Reviewing a nanobody against a Bacteroides pyrophosphokinase

The target is 2-amino-4-hydroxy-6-hydroxymethyldihydropteridine pyrophosphokinase from Bacteroides.

Target sequence: MVIHSFYCYFVSKMKVMKQHRCLISIGSNTNRDVNIKLAQKELSIHFQDIYLGKEQDTIPIGMLNPAHFTNQLAKCSTTLSIDEVKNIFKKIESQAGRLPADKIDGIIKLDIDLLIYDNLVLKENDMKKDFIIEGLKEFEL

Starting nanobody, numbered sequentially rather than by an antibody scheme: QLQLVESGGGLVQAGGSMRLSCAASRNISFYSAGWHRQAPGKQRELVAKIFLDRIKYADSVKGRFTISRDNTKNTVYLQMNSLKVEDTAVYYCAAGLPAFGEYYWGQGTQVTVSS

Computed backbone of the complex, before any changes:
Amino acid sequence: MVIHSFYCYFVSKMKVMKQHRCLISIGSNTNRDVNIKLAQKELSIHFQDIYLGKEQDTIPIGMLNPAHFTNQLAKCSTTLSIDEVKNIFKKIESQAGRLPADKIDGIIKLDIDLLIYDNLVLKENDMKKDFIIEGLKEFEL
Amino acid sequence: QLQLVESGGGLVQAGGSMRLSCAASRNISFYSAGWHRQAPGKQRELVAKIFLDRIKYADSVKGRFTISRDNTKNTVYLQMNSLKVEDTAVYYCAAGLPAFGEYYWGQGTQVTVSS
Repeated sequence: MVIHSFYCYFVSKMKVMKQHRCLISIGSNTNRDVNIKLAQKELSIHFQDIYLGKEQDTIPIGMLNPAHFTNQLAKCSTTLSIDEVKNIFKKIESQAGRLPADKIDGIIKLDIDLLIYDNLVLKENDMKKDFIIEGLKEFEL
Repeated sequence: QLQLVESGGGLVQAGGSMRLSCAASRNISFYSAGWHRQAPGKQRELVAKIFLDRIKYADSVKGRFTISRDNTKNTVYLQMNSLKVEDTAVYYCAAGLPAFGEYYWGQGTQVTVSS
């Protein structure tokens, strides 16, 4: 079957492409149920092997806005570059309605950060935060 | 790739002390790093691990062993005090980024505790 032969060729070609492992953080302190679910859905579309960690309710650190965060780690793999992954995250953040003034008001509708890409730690200060360390426990054996 | 080289093993009398060192070929400040051991005929078991300021010990070594690290030297240490014959094993250094479950291993160093 011609369709079957093309499918086999396409699958073989994808297996040759280099996969990059990613650790991601997702955070929101505004309309949290809606915005976290938006992130989970959109990330699952872009990263089909995504593994979502447990959602955590945390107190803000270093912010005047006292609103609690929902934070969540996720891991996945991708053939995309760091910049391409970051661009996907920016598009998803925009779907949550981020505005430039939000940061001044301490409103974090949705933040999606790439923490680790392969062996590169991209957000060293974030790696020391309690919710990151706590979330990483669930990924350890 | 990350290379890990253990040193400091050897023969020691029961009740004695020994310090193991694990030198990494690059910065491992954000790696989970630690020591495992394997006695003859047994499975490899965790002895101690360190991630940032968080430390975990196996129950069998608590109070006798101390793990530490010097990030400026990319080195992890295991200070072993009050050694017992049952501590006899090959000790392996391991390090990996948490989250991914993949660890790099050294070749191991023999620790033999004689009675």

Every structure and binding outcome here comes from computation rather than experiment.

With S32T in CDR1, the binder is predicted to bind the target more tightly. S32 only grazes the target's E140, whereas threonine forms a hydrogen bond with it. The added methyl may help orient the hydroxyl toward the carboxylate. This variant becomes the working design.

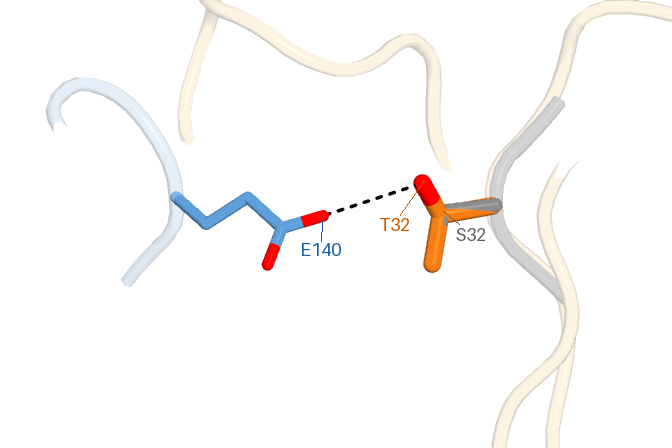
S32T beside target E140, with the old side chain gray, the new one orange and the target blue. The close-ups each come from a single predicted structure, whose polar contacts are dashed; the text follows the consensus of the predictions, so the two can differ.

The binder bearing P98S in CDR3 is expected to engage the target less tightly than the working design does. Proline rests against target L136, while serine lies against target E140 instead. Binder Y103 gains target L141, and binder L97 loses target N119. Giving up a nonpolar contact for a small polar side chain may be the cost, and proline stays.

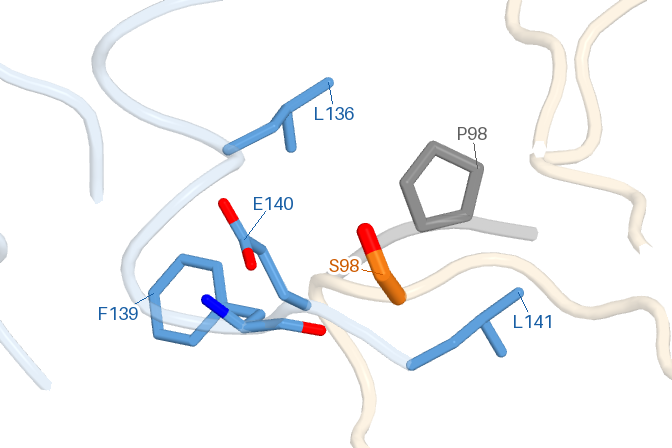
P98S with target L136, F139, E140 and L141.

For predicted binding, pairing I55T in CDR2 with L97F in CDR3 is detrimental. Position 55 makes no lasting contact in either form. At 97, the ring keeps target I116 but trades N119 for L136. The binder shifts, bringing its R26 to target N119 and near the like-charged target R21. Its F30 loses target E124 and K128, and its K49 loses a salt bridge to target E140. The blame cannot be divided between the substitutions, and neither is kept.

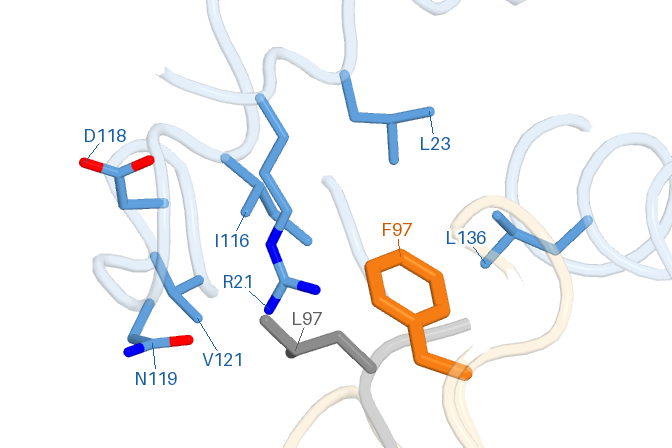
L97F among target residues including R21, I116, N119 and L136.

With L52F in CDR2, the modelled binder holds the target less tightly. Leucine touches target K128 and I133, but phenylalanine reaches only I133, which binder F51 and R54 both lose. Binder F30 also loses target K128. The larger ring seems to unsettle its neighbours here, outweighing new polar links from binder R54 to target E140 and binder Y104 to target N119. The working design is unchanged.

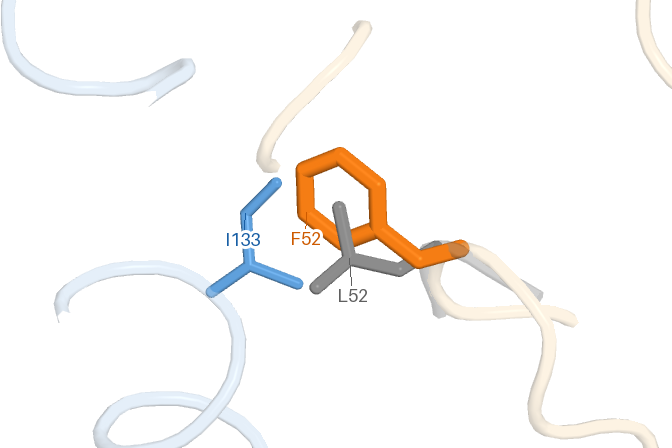
L52F beside target I133, with the old binder laid onto the new pose.

The binder bearing L52F, G96L and L97F is predicted to engage the target more tightly than the working design does. F52 now spans target M127, K128 and I133. In CDR3, L96 reaches target E140 where glycine makes no stable contact, and F97 adds target R21 to I116 and N119. Binder P98 gains target I116 and M127, and binder F100 gains target K75, although the binder's K49 salt bridge and the contact of its F30 with target K128 are lost.

Both phenylalanines appear in earlier, weaker variants, so their fit probably depends on their surroundings. G96L is not tested alone, and the credit belongs to the group. All three substitutions join the working design.

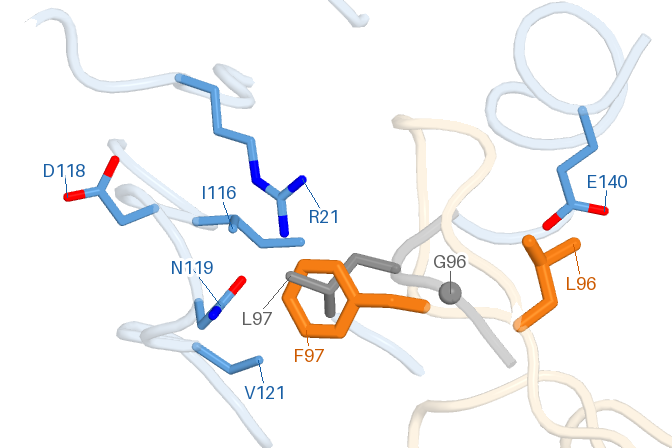
L97F and G96L with target residues including R21, I116, N119 and E140.

As far as computed binding goes, the combination of S29E, A33M and P98Q is about neutral. Neither CDR1 position, 29 or 33, holds a contact before or after. Q98 gives up target I116 and M127 but keeps L136 and adds packing and a hydrogen bond to E140, which may compensate. Binder F100 loses target K75. None of the three is carried forward.

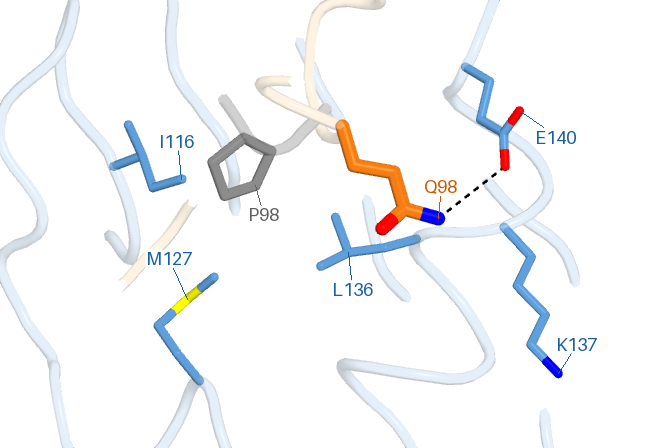
P98Q with target I116, M127, L136, K137 and E140.

With F30A in CDR1 and E102D in CDR3, the binder is expected to bind more tightly. Alanine keeps target V121 and vacates E124 and M127, while the shorter acid at 102 preserves the salt bridge to target R21. Target E124 now takes a hydrogen bond from binder S29 and meets binder F52, perhaps because the ring's removal leaves room. Binder F100 gains target L23, while F52 and L96 lose target I133 and E140, respectively. Either substitution could drive the gain, and both enter the working design.

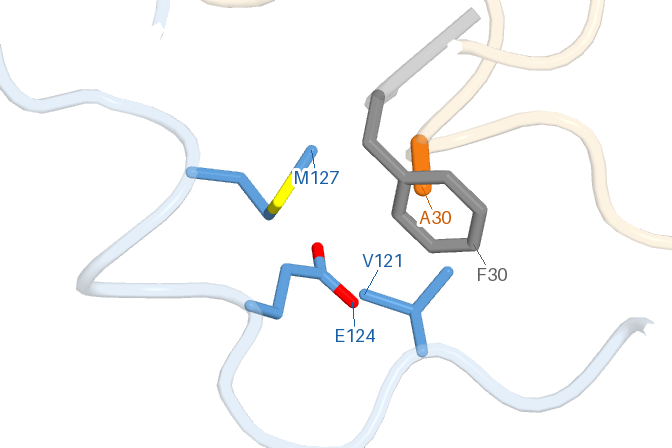
F30A with target V121, E124 and M127.

The binder bearing D102P and Y103R in CDR3 is modelled as engaging the target less tightly than the working design does. Proline has no charge to pair with target R21, and position 103 makes no persistent contact as either residue. Binder S29 also loses its hydrogen bond, though binder F51 and L96 pick up target M127 and E140, respectively. The missing salt bridge is a plausible cause, and the pair is set aside.

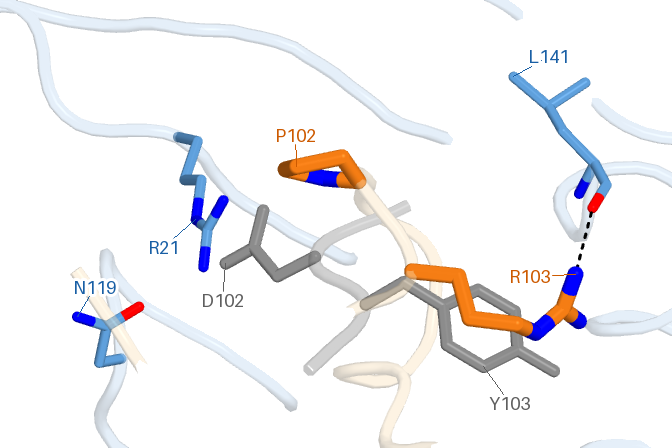
D102P and Y103R with target R21, N119 and L141.

For predicted binding, P98S on the present working design is strongly detrimental. Proline now sits against target I116, M127 and L136, and serine exchanges all three for E140. Binder S29, A30 and F52 lose target E124, V121 and K128, respectively, with new contacts from binder R26 and F52 apparently little compensation. The penalty may be larger this time because proline has more hydrophobic packing to lose. P98 stays.

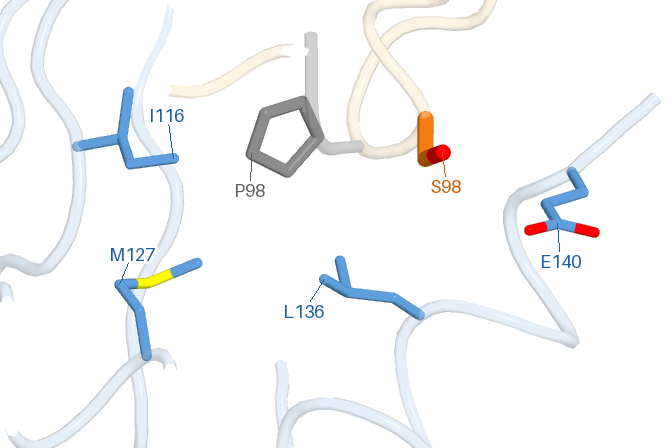
P98S with target I116, M127, L136 and E140.

With Y103R alone, the binder is predicted to bind about as tightly. Neither side chain settles against the target, and the substitution is not adopted. Its neutrality points to D102P as the likely source of the earlier pair's loss.

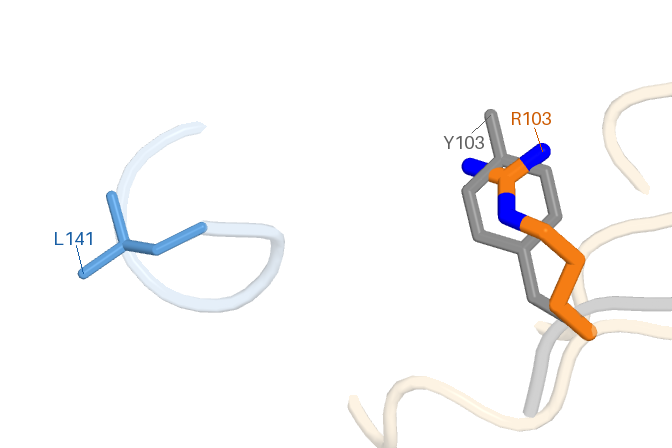
Y103R with target L141.

The binder bearing I28V in CDR1 is expected to engage the target about as tightly as the working design does. Neither residue has a regular partner on the target, so removing a methyl group presumably changes little. I28 remains.

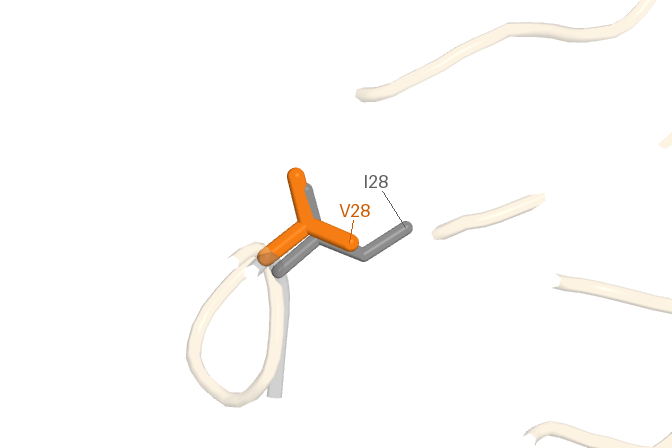
I28V, with no target residue near enough to draw.

As far as modelled binding goes, A30F, F51L and Y103R together are roughly neutral. The restored F30 regains target E124 and M127, while binder S29 and F52 lose target E124 and binder F97 loses target V121. In CDR2, L51 keeps target I133 but not L136, and F52 regains target I133. R103 still has no firm contact. Gains and losses may cancel, and the working design stands.

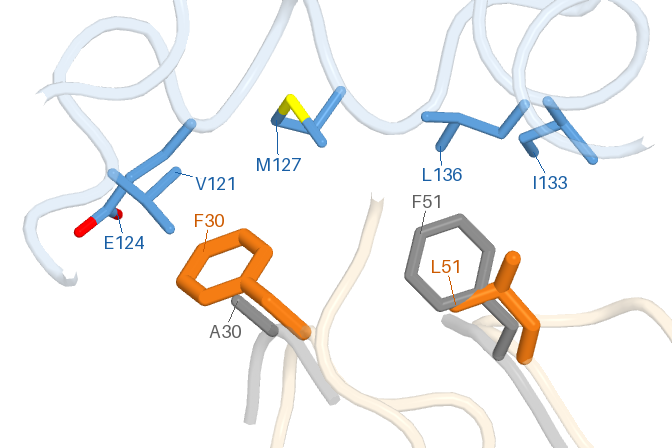
A30F and F51L with target V121, E124, M127, I133 and L136.

With F97Y, the binder is predicted to bind far less tightly. Phenylalanine nestles among target R21, I116, N119 and V121. Tyrosine keeps only R21 of these and forms a hydrogen bond to the backbone of target D118, while binder S29 loses its bond to target E124. Accommodating the hydroxyl seems to pull the ring from its seat, at a cost the new bond does not repay. F97 is retained.

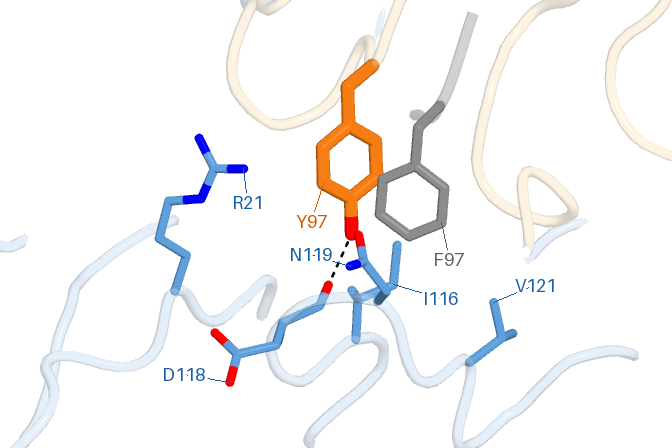
F97Y with target R21, I116, D118, N119 and V121.

The binder bearing F100Q in CDR3 is computed to engage the target far less tightly than the working design does. F100 lies against target R21, C22, L23, K75 and I116. The glutamine variant cannot be placed reliably on the target, so its contacts are unknown. A flexible amide is probably a poor replacement for a ring that covers nonpolar residues and the hydrocarbon stems of basic ones. F100 stays.

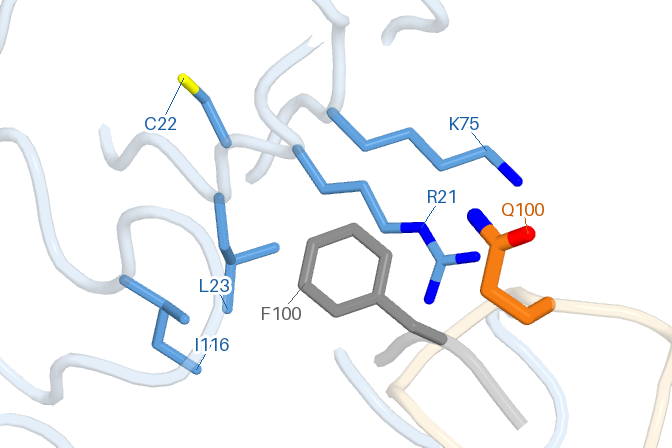
F100Q with target R21, C22, L23, K75 and I116.

For predicted binding, S29F with D102I is strongly detrimental. F29 replaces the hydrogen bond to target E124 with packing against E124 and K128, and I102 only brushes target R21, ending the salt bridge. Binder F52, F97 and F100 each lose a contact, and binder R54 approaches the like-charged target K137, though binder A99 gains target F139. Placing hydrophobic groups against two charged partners may explain the drop, but their shares are not separated. Neither is kept.

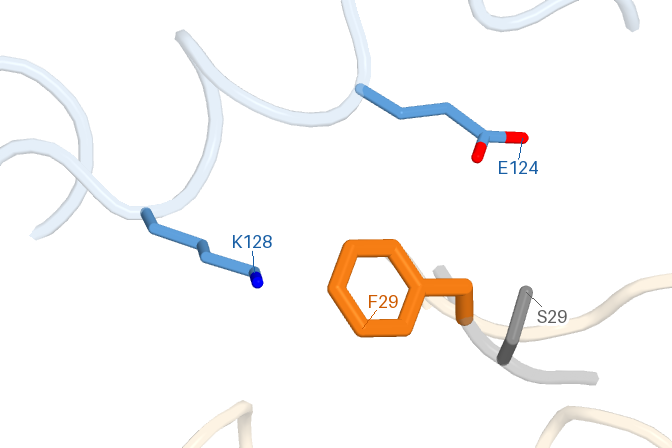
S29F with target E124 and K128.

The best design overall carries F30A, S32T, L52F, G96L, L97F and E102D. It is predicted to bind far better than the starting nanobody, and its interface is modelled with confidence.

Final sequence: QLQLVESGGGLVQAGGSMRLSCAASRNISAYTAGWHRQAPGKQRELVAKIFFDRIKYADSVKGRFTISRDNTKNTVYLQMNSLKVEDTAVYYCAALFPAFGDYYWGQGTQVTVSS

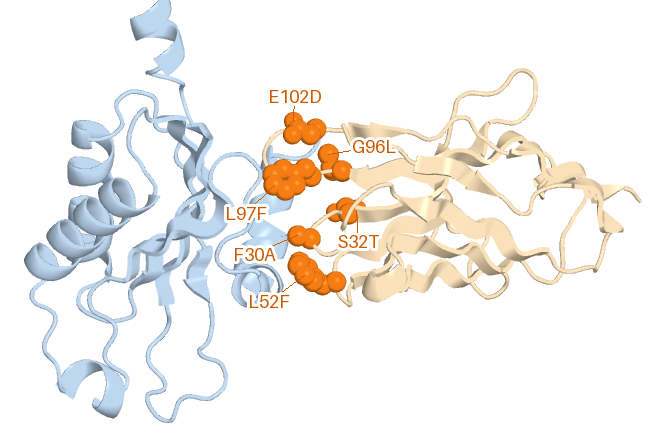
The final complex, with the target pale blue, the binder pale orange and side chains that differ from the start as orange spheres.

The predictions favor a binder anchored by a hydrophobic CDR3. Its F97, P98 and F100 all meet target I116, with F97 extending to target V121, P98 to target M127 and L136, and F100 to target C22 and L23. Between them, binder A99 touches target L23 and makes a backbone hydrogen bond to target K75. In CDR2, nonpolar F51 and F52 cover the target's helical surface around M127, I133 and L136. Polar partners complete the modelled interface: an acid at 102 for target R21, S29 for target E124 and R54 for target D130. Threonine is favored over serine at 32, although its hydrogen bond is not among the final contacts, and alanine suffices at 30.

The predictions argue against tyrosine at 97, serine at 98, glutamine at 100 and, less directly, removing the acid at 102. The substitutions tried at 28 and 103 offer little. Larger side chains at 52, 96 and 97 are favored as a set, so added bulk is best judged together with its neighbours.